Nanobody substitutions against a Chloroflexota zinc finger protein

The target was the zinc finger CHC2-type domain-containing protein from Chloroflexota bacterium.

Target sequence: MTMVDLPALKRRNPLGDVVEASGVQLRGQGRVRQGVCPFHEEQEGSFTVYADSERWFCFGCGEGGDVLDYVRRIDGLSLPQAIVRLNGGAGCDTSAAVVGGGPRPPPPPPRAAPPAPPPQPPAPPG

Starting nanobody, numbered sequentially along the chain: EVQLVESGGGLVQAGGSLRLSCAASGSTSDFFLIGWYRQAPGKQRVVVASIDDGDLIPYSNSVKGRFTISRDNAKNTVYLQMNSLKPEDTAVYYCWLLDLYFTPYWGQGTQVTVSS

Predicted starting complex, target first:
């Protein structure tokens, strides 16, 4: 039986490429690039992609994740659906093939944390 | 559980320097981001600087060139070197850490006061 090798899937789908393919224009050079966050309304570039860790984080809305989390959130997909999307499969034609919930919730909050900061835009690089 | 303990705050004259430290303890074998926010009286808490596991650092424009974040991997400690301090830098400075599951952890804060 075939099991999906998630590390290999993620290596085949660099986060920056997936983000740009979804319509977000990333600016900057090198290992940190920024763009307008697709998950909340803003005009500044608070959405940040970190190439070394292959993670994204938006300093404006406080959301973040890896490439699977991004695809799940941008398209409202379950984890298996996001895996299919990234594994080179065309999405199903329309509709009734999409079952279940909306975007995946963020990880659970810490038990005894001080107040979280409000969403903040990141400082642009100098 | 992660505990973050800030130290190094205090009173300093304008133009002076301070070095803040944040020691992480507890179940923090790996993290995504660690860094500093500050909150001036009556103002929103804002990011100052952060660093990821690969030492990639965005700085806010207001502190660029004056503040430097650094990390001691062996001690799970991050530092904020603050030079050329101005009265507008007066704030409570909070260490924060974002783990690999994007769970935020906050220190209790350390007061920095810059006198004119």
């Amino acid at each position: 039986m075939t099991m999906v090798d998630l590390p290999a899937l993620k290596r085949r789908n660099p986060l920056g490429d997936v983000v740009e393919a979804s319509g977000v224009q990333l600016r900057g050079q090198g290992r940190v690039r920024q763009g307008v966050c697709p998950f909340h309304e803003e005009q500044e570039g608070s959405f940040t992609v970190y190439a070394d860790s292959e993670r994204w984080f938006c300093f404006g809305c406080g959301e973040g994740g890896d490439v699977l989390d991004y695809v799940r959130r941008i398209d409202g997909l379950s984890l298996p659906q996001a895996i299919v999307r990234l594994n080179g499969g065309a999405g199903c034609d329309t509709s009734a093939a999409v079952v279940g919930g909306g975007p995946r919730p963020p990880p659970p909050p810490p038990r005894a944390a001080p107040p979280a900061p409000p969403p903040q835009p990141p400082a642009p690089p100098g | 559980e992660v505990q973050l303990v800030e130290s190094g705050g205090g009173l300093v004259q304008a133009g002076g320097s301070l070095r803040l430290s944040c020691a992480a303890s507890g179940s923090t074998s790996d993290f995504f981001l660690i860094g500093w926010y500050r909150q001036a009286p009556g103002k929103q808490r804002v990011v100052v600087a952060s660093i990821d596991d690969g030492d990639l650092i965005p700085y806010s424009n207001s502190v660029k060139g004056r503040f430097t974040i650094s990390r001691d991997n062996a001690k799970n400690t991050v530092y904020l070197q603050m030079n050329s301090l101005k009265p507008e830098d007066t704030a409570v400075y909070y260490c924060w850490l974002l783990d690999l599951y994007f769970t935020p952890y906050w220190g209790q804060g350390t007061q920095v006061t810059v006198s004119s």

All structures and binding outcomes were computed rather than measured.

The first mutant was Phe32Leu+Tyr105Val. In the starting template, CDR1 residue Phe32 lay against target Tyr50, Arg55 and Phe57, while CDR3 residue Tyr105 had no consistent target contact. The complex was predicted to form far less readily, and both substitutions were dropped. No reliable binding arrangement emerged, and this mutant alone could not show which substitution was responsible.

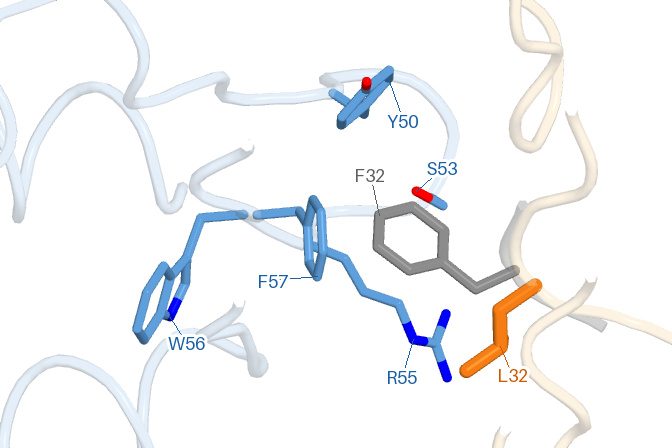
Phe32Leu overlaid on the template's pose, with the old side chain gray, the new one orange, and target residues including Tyr50, Arg55 and Phe57 blue. These views use one predicted model apiece and draw its polar contacts as dashes; the text counts only contacts that most of the models share.

Phe32Leu alone removed the same ring from target Tyr50, Arg55 and Phe57. The binder's predicted hold loosened greatly, so the template stayed. The binder again could not be placed reliably, making this substitution sufficient for a large loss. Leucine is hydrophobic, but probably could not replace a flat ring among aromatic and guanidinium groups.

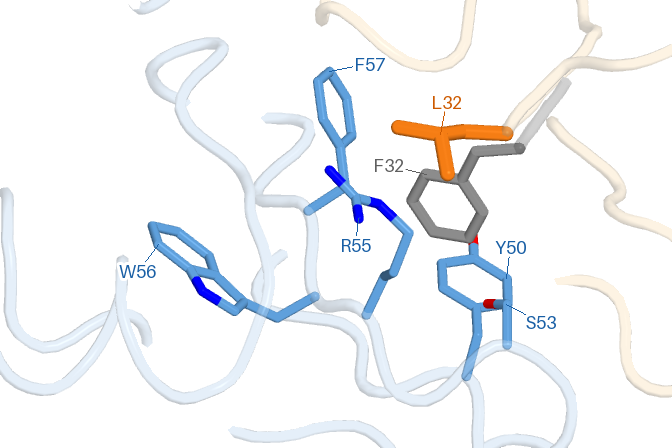
Phe32Leu beside target Tyr50, Arg55 and Phe57.

Leu56Trp enlarged a CDR2 residue that rested on target Arg31, Val32 and Asp52. The computed verdict was sharply reduced binding, and leucine was kept. There was no dependable pose to inspect, but the rigid indole may have been too bulky for this spot.

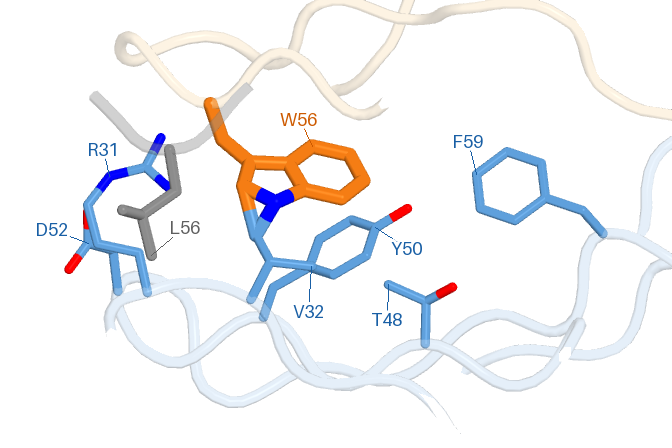
Leu56Trp with target Arg31, Val32 and Asp52.

Ser50Arg replaced a small CDR2 residue that grazed target Tyr50 and Phe59. Relative to the template, it greatly reduced predicted binding and was discarded. The complex had no well-defined arrangement, plausibly because a long, charged side chain was hard to accommodate beside those rings.

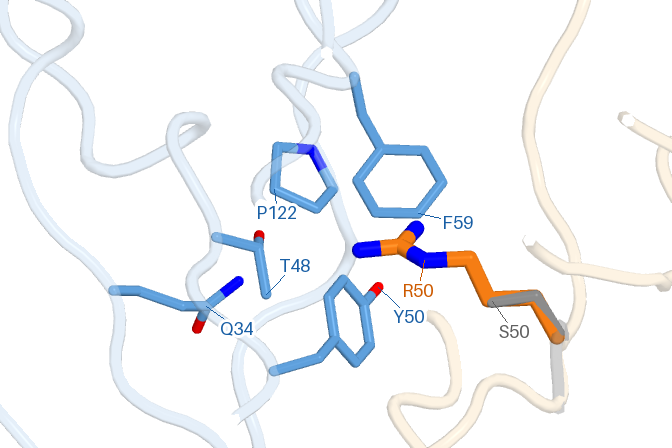
Ser50Arg overlaid on the template's pose, near target Gln34, Thr48, Tyr50 and Phe59.

Leu98Phe put a ring in CDR3 where leucine had packed against target Phe57. The complex was expected to form much less readily, and the template was unchanged. No trustworthy pose resulted. Aromatic pairs can stack well, but this site may have lacked the room or the angle.

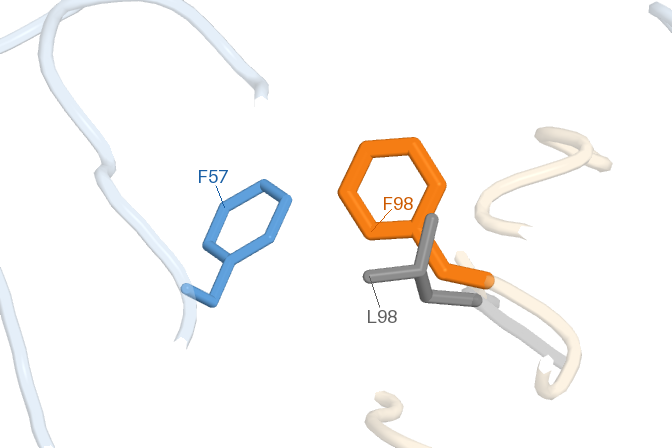
Leu98Phe overlaid on the template's pose, next to target Phe57.

Tyr101Trp+Pro104Asn altered CDR3, where Tyr101 only brushed target Pro107 and Pro104 had no stable partner. The predicted hold tightened, and this mutant became the template. In a shifted pose, Trp101 lay against target Pro108, Pro109 and Arg111, while Asn104 lightly touched target Ala116. Binder Arg45 gained a hydrogen bond to the backbone of target Pro119, and binder Leu56 lost its packing on target Arg31 and Val32. A broad indole suits proline rings, and removing the binder's proline may have relaxed the loop, but neither substitution was tested alone.

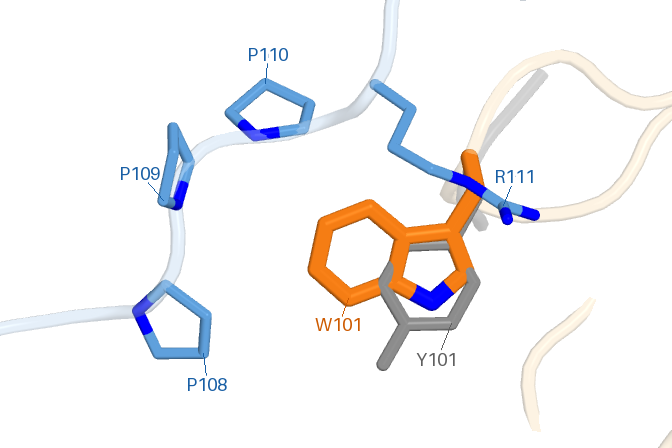
Tyr101Trp with target Pro108, Pro109, Pro110 and Arg111, the old binder overlaid on the new pose.

Phe32Leu+Leu100Val changed the ring facing target Tyr50, Arg55 and Phe57, along with a CDR3 leucine that just reached target Arg55. The verdict was much weaker predicted binding, and neither substitution was kept. No reliable pose was found. Losing the ring had sufficed for that earlier, so the effect of valine remained unknown.

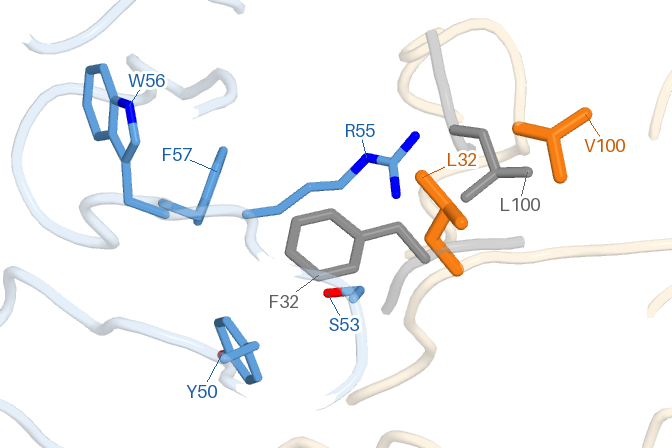
Phe32Leu+Leu100Val overlaid on the template's pose, with target Tyr50, Arg55 and Phe57.

Asn104Tyr enlarged the recently introduced asparagine, which skimmed target Ala116. It cut modelled binding sharply, and asparagine stayed. With no credible pose, contacts could not explain the loss. The position had accommodated proline and asparagine, so tyrosine was perhaps too large.

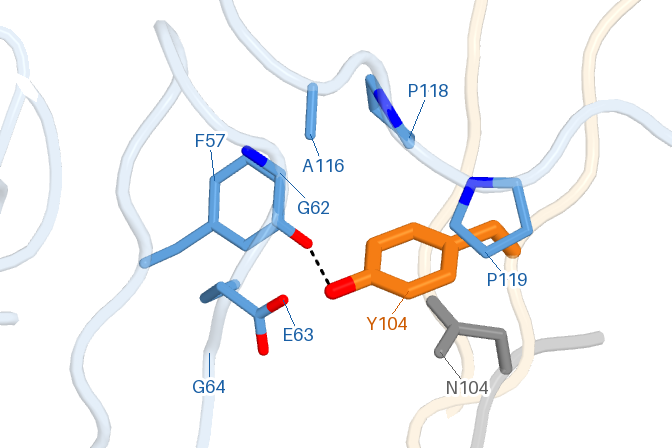
Asn104Tyr among target residues including Phe57, Glu63, Ala116 and Pro118.

Leu98Ile moved the branch point of the side chain resting on target Phe57. The complex was predicted to form less readily, so leucine was retained. Ile98 still met Phe57, but the pose shifted: binder Trp101 picked up target Pro105 and Pro107, while binder Tyr94 left target Pro121. Together with the phenylalanine result, this suggested that position 98 depended on leucine's shape as well as its hydrophobicity.

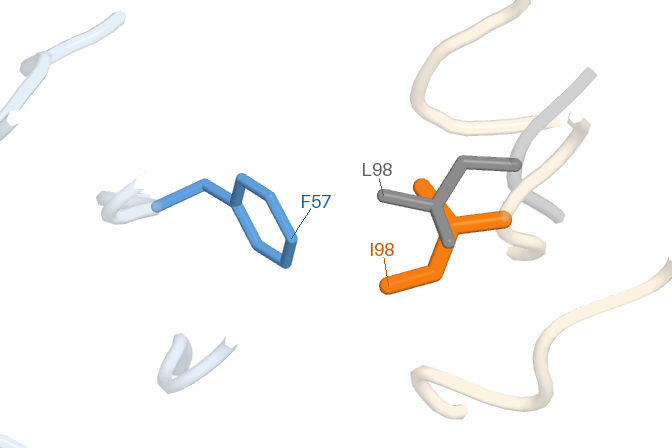
Leu98Ile beside target Phe57.

Leu100Phe+Phe102Tyr changed the leucine that grazed target Arg55 and a CDR3 ring that covered target Arg55, Phe57, Gly64 and Gly65. The predicted hold stayed about the same, and the template was kept. Phe100 packed against Arg55 and made a backbone hydrogen bond with it. Tyr102 still covered Phe57 and the glycines, and hydrogen-bonded to Arg55 and the Gly65 backbone. The pose moved, and binder Trp106 lost target Pro118. That loss, or the cost of stripping water from polar groups, may have offset the new bonds.

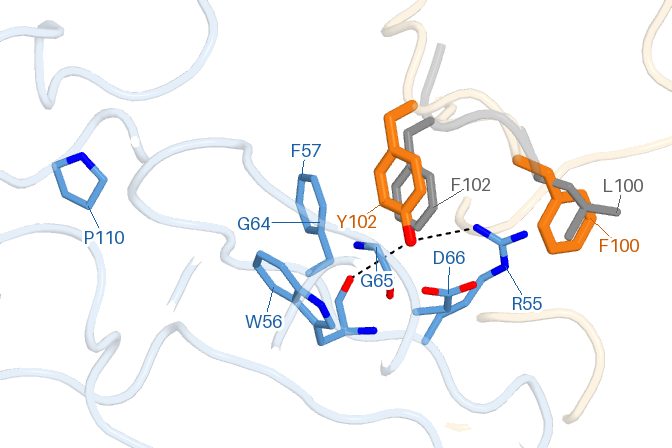
Leu100Phe+Phe102Tyr with target Arg55, Phe57, Gly64 and Gly65.

Phe32Leu was then made alone in the current template, where the ring still met target Tyr50, Arg55 and Phe57. The computed verdict was greatly reduced binding, and it was dropped. Once more the binder had no convincing placement, so the CDR3 changes had apparently not relieved its dependence on this ring.

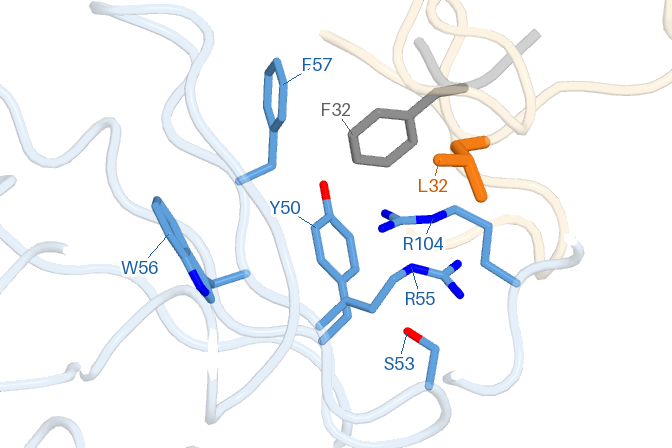
Phe32Leu with target Tyr50, Arg55, Phe57 and Arg104.

Phe32Ile offered the same target patch a beta-branched side chain in place of the ring. It lowered predicted binding steeply, and phenylalanine remained. Like leucine, isoleucine gave no reliable pose, suggesting that the patch called for a larger, flatter surface than either provided.

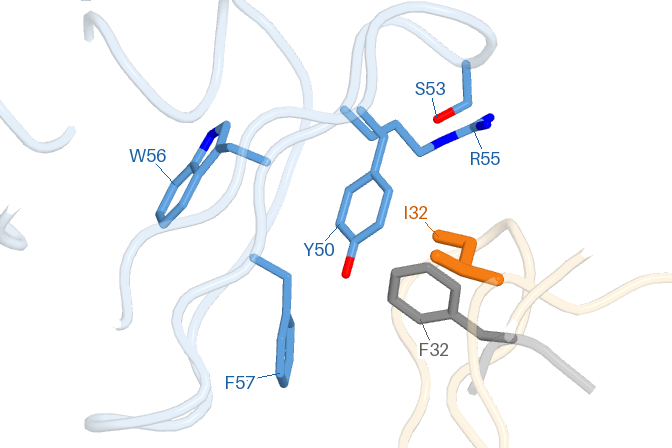
Phe32Ile beside target Tyr50, Arg55 and Phe57.

Phe102Met put a flexible chain where the ring had covered target Arg55, Phe57, Gly64 and Gly65. The complex was expected to form less readily, and the mutant was set aside. Met102 kept only Phe57 and Gly64. As the pose shifted, binder Leu56 regained target Val32, and binder Leu100 gained packing and a backbone hydrogen bond with target Arg55, but binder Pro58 and Tyr94 lost target Gln34 and Pro121, respectively. Glycines leave the backbone exposed, and a ring probably covered it better.

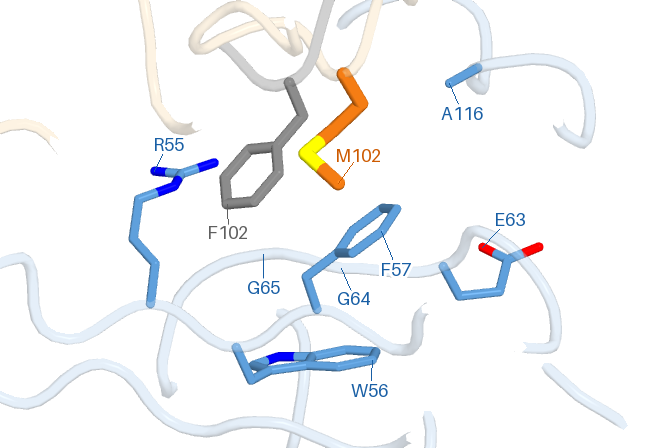
Phe102Met with target Arg55, Phe57, Gly64 and Gly65.

Phe102Trp instead enlarged the ring lying on target Arg55, Phe57, Gly64 and Gly65. The modelled hold tightened, and this became the template. Trp102 packed on just the glycines in a shifted pose. Binder Asp53 gained a salt bridge with target Arg55 and binder Leu56 settled against target Arg31 and Asp52, while binder Trp106 lost target Pro119. The wider ring may have suited the exposed backbone, though the gain could also have come from the repositioning.

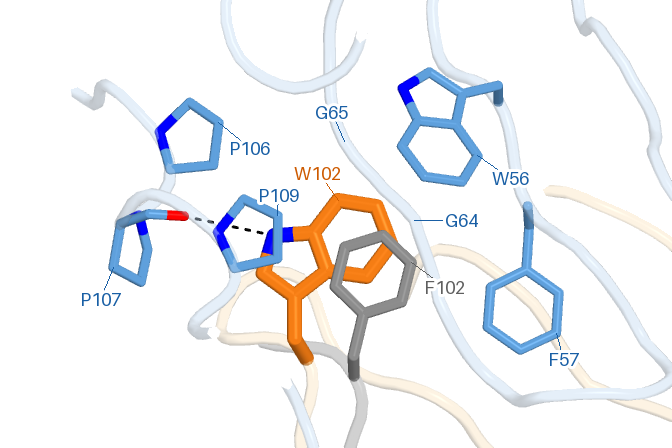
Phe102Trp with target Phe57, Gly64, Gly65 and Pro109.

Leu56Ile+Leu100Phe replaced one leucine resting on target Arg31 and Asp52 and another in faint contact with target Arg55 and Pro107. The verdict was far weaker predicted binding, and neither was carried forward. Ile56 touched target Arg31 and Val32, Phe100 packed on target Arg55, and the salt bridge from binder Asp53 disappeared. Phe100 had been tolerated earlier, which cast some suspicion on Ile56, but that was with a different template and partner substitution.

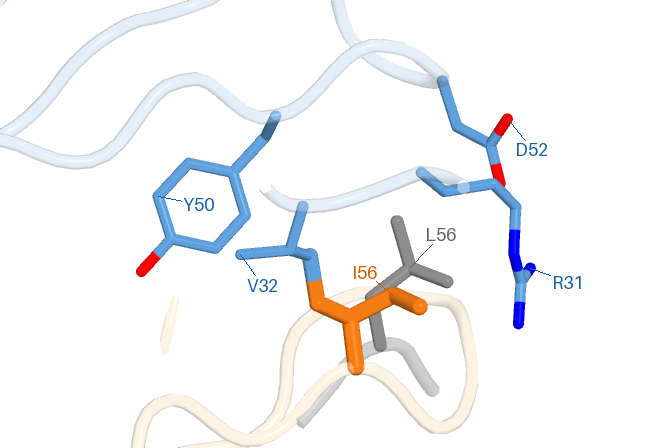
Leu56Ile with target Arg31, Val32, Tyr50 and Asp52.

Leu100Asn put a small polar amide where leucine had brushed target Arg55 and Pro107. It greatly improved predicted binding and became the template. Asn100 hydrogen-bonded to target Arg55, and binder Trp102 gained packing on target Arg55 and Arg111. An amide oxygen probably suited the guanidinium group better than a hydrocarbon did. Binder Leu56 lost target Asp52, and the salt bridge from binder Asp53 disappeared here too, so that bridge was apparently dispensable.

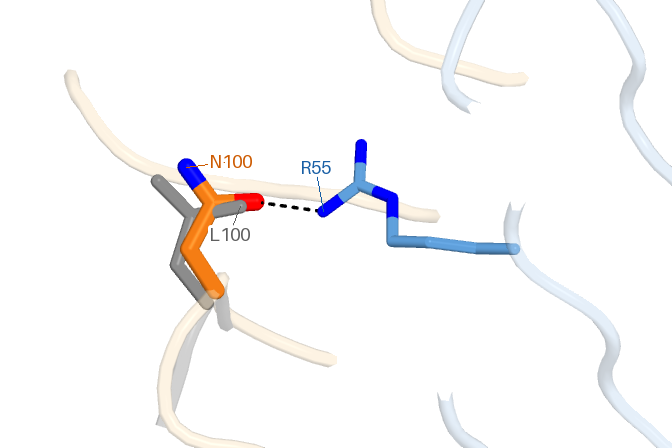
Leu100Asn beside target Arg55.

The best design carried Leu100Asn+Tyr101Trp+Phe102Trp+Pro104Asn, all in CDR3. It had a confidently modelled interface and was predicted to bind far better than the starting nanobody.

Final sequence: EVQLVESGGGLVQAGGSLRLSCAASGSTSDFFLIGWYRQAPGKQRVVVASIDDGDLIPYSNSVKGRFTISRDNAKNTVYLQMNSLKPEDTAVYYCWLLDNWWTNYWGQGTQVTVSS

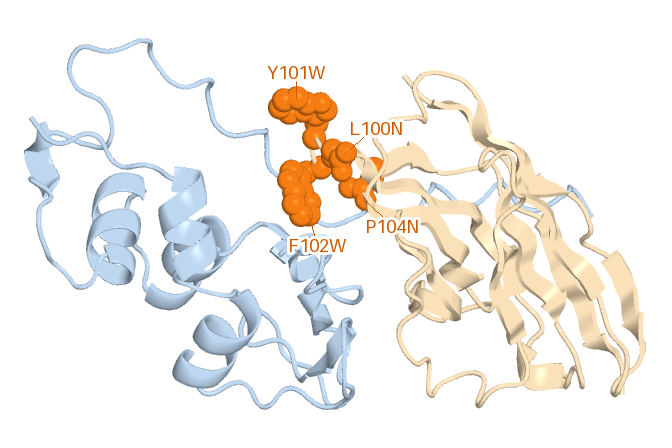
The whole final complex, with the target pale blue, the binder pale orange and the side chains that differ from the start as orange spheres.

Overall, the predictions favored a binder that covered target Tyr50, Phe57 and Phe59 with closely fitted hydrophobic side chains, including Phe32, Leu33, Trp96 and Leu98. In CDR2 they favored a small Ser50 beside target Phe59 and Leu56 against target Arg31, with binder Pro58 packing nearby. In CDR3 they favored a hydrogen-bond acceptor at 100 for target Arg55, a broad ring at 102 over target Gly64 and Gly65, and Trp101 against target Pro109, tested only together with Asn104. The unaltered framework also made contact: Tyr37 and Arg45 hydrogen-bonded to the target backbone, while Tyr94 and Trp106 lay along the proline-rich tail.

The predictions disfavored aliphatic replacements for the binder's rings at 32 and 102, arginine at 50, tryptophan at 56, tyrosine at 104, and either phenylalanine or isoleucine in place of Leu98.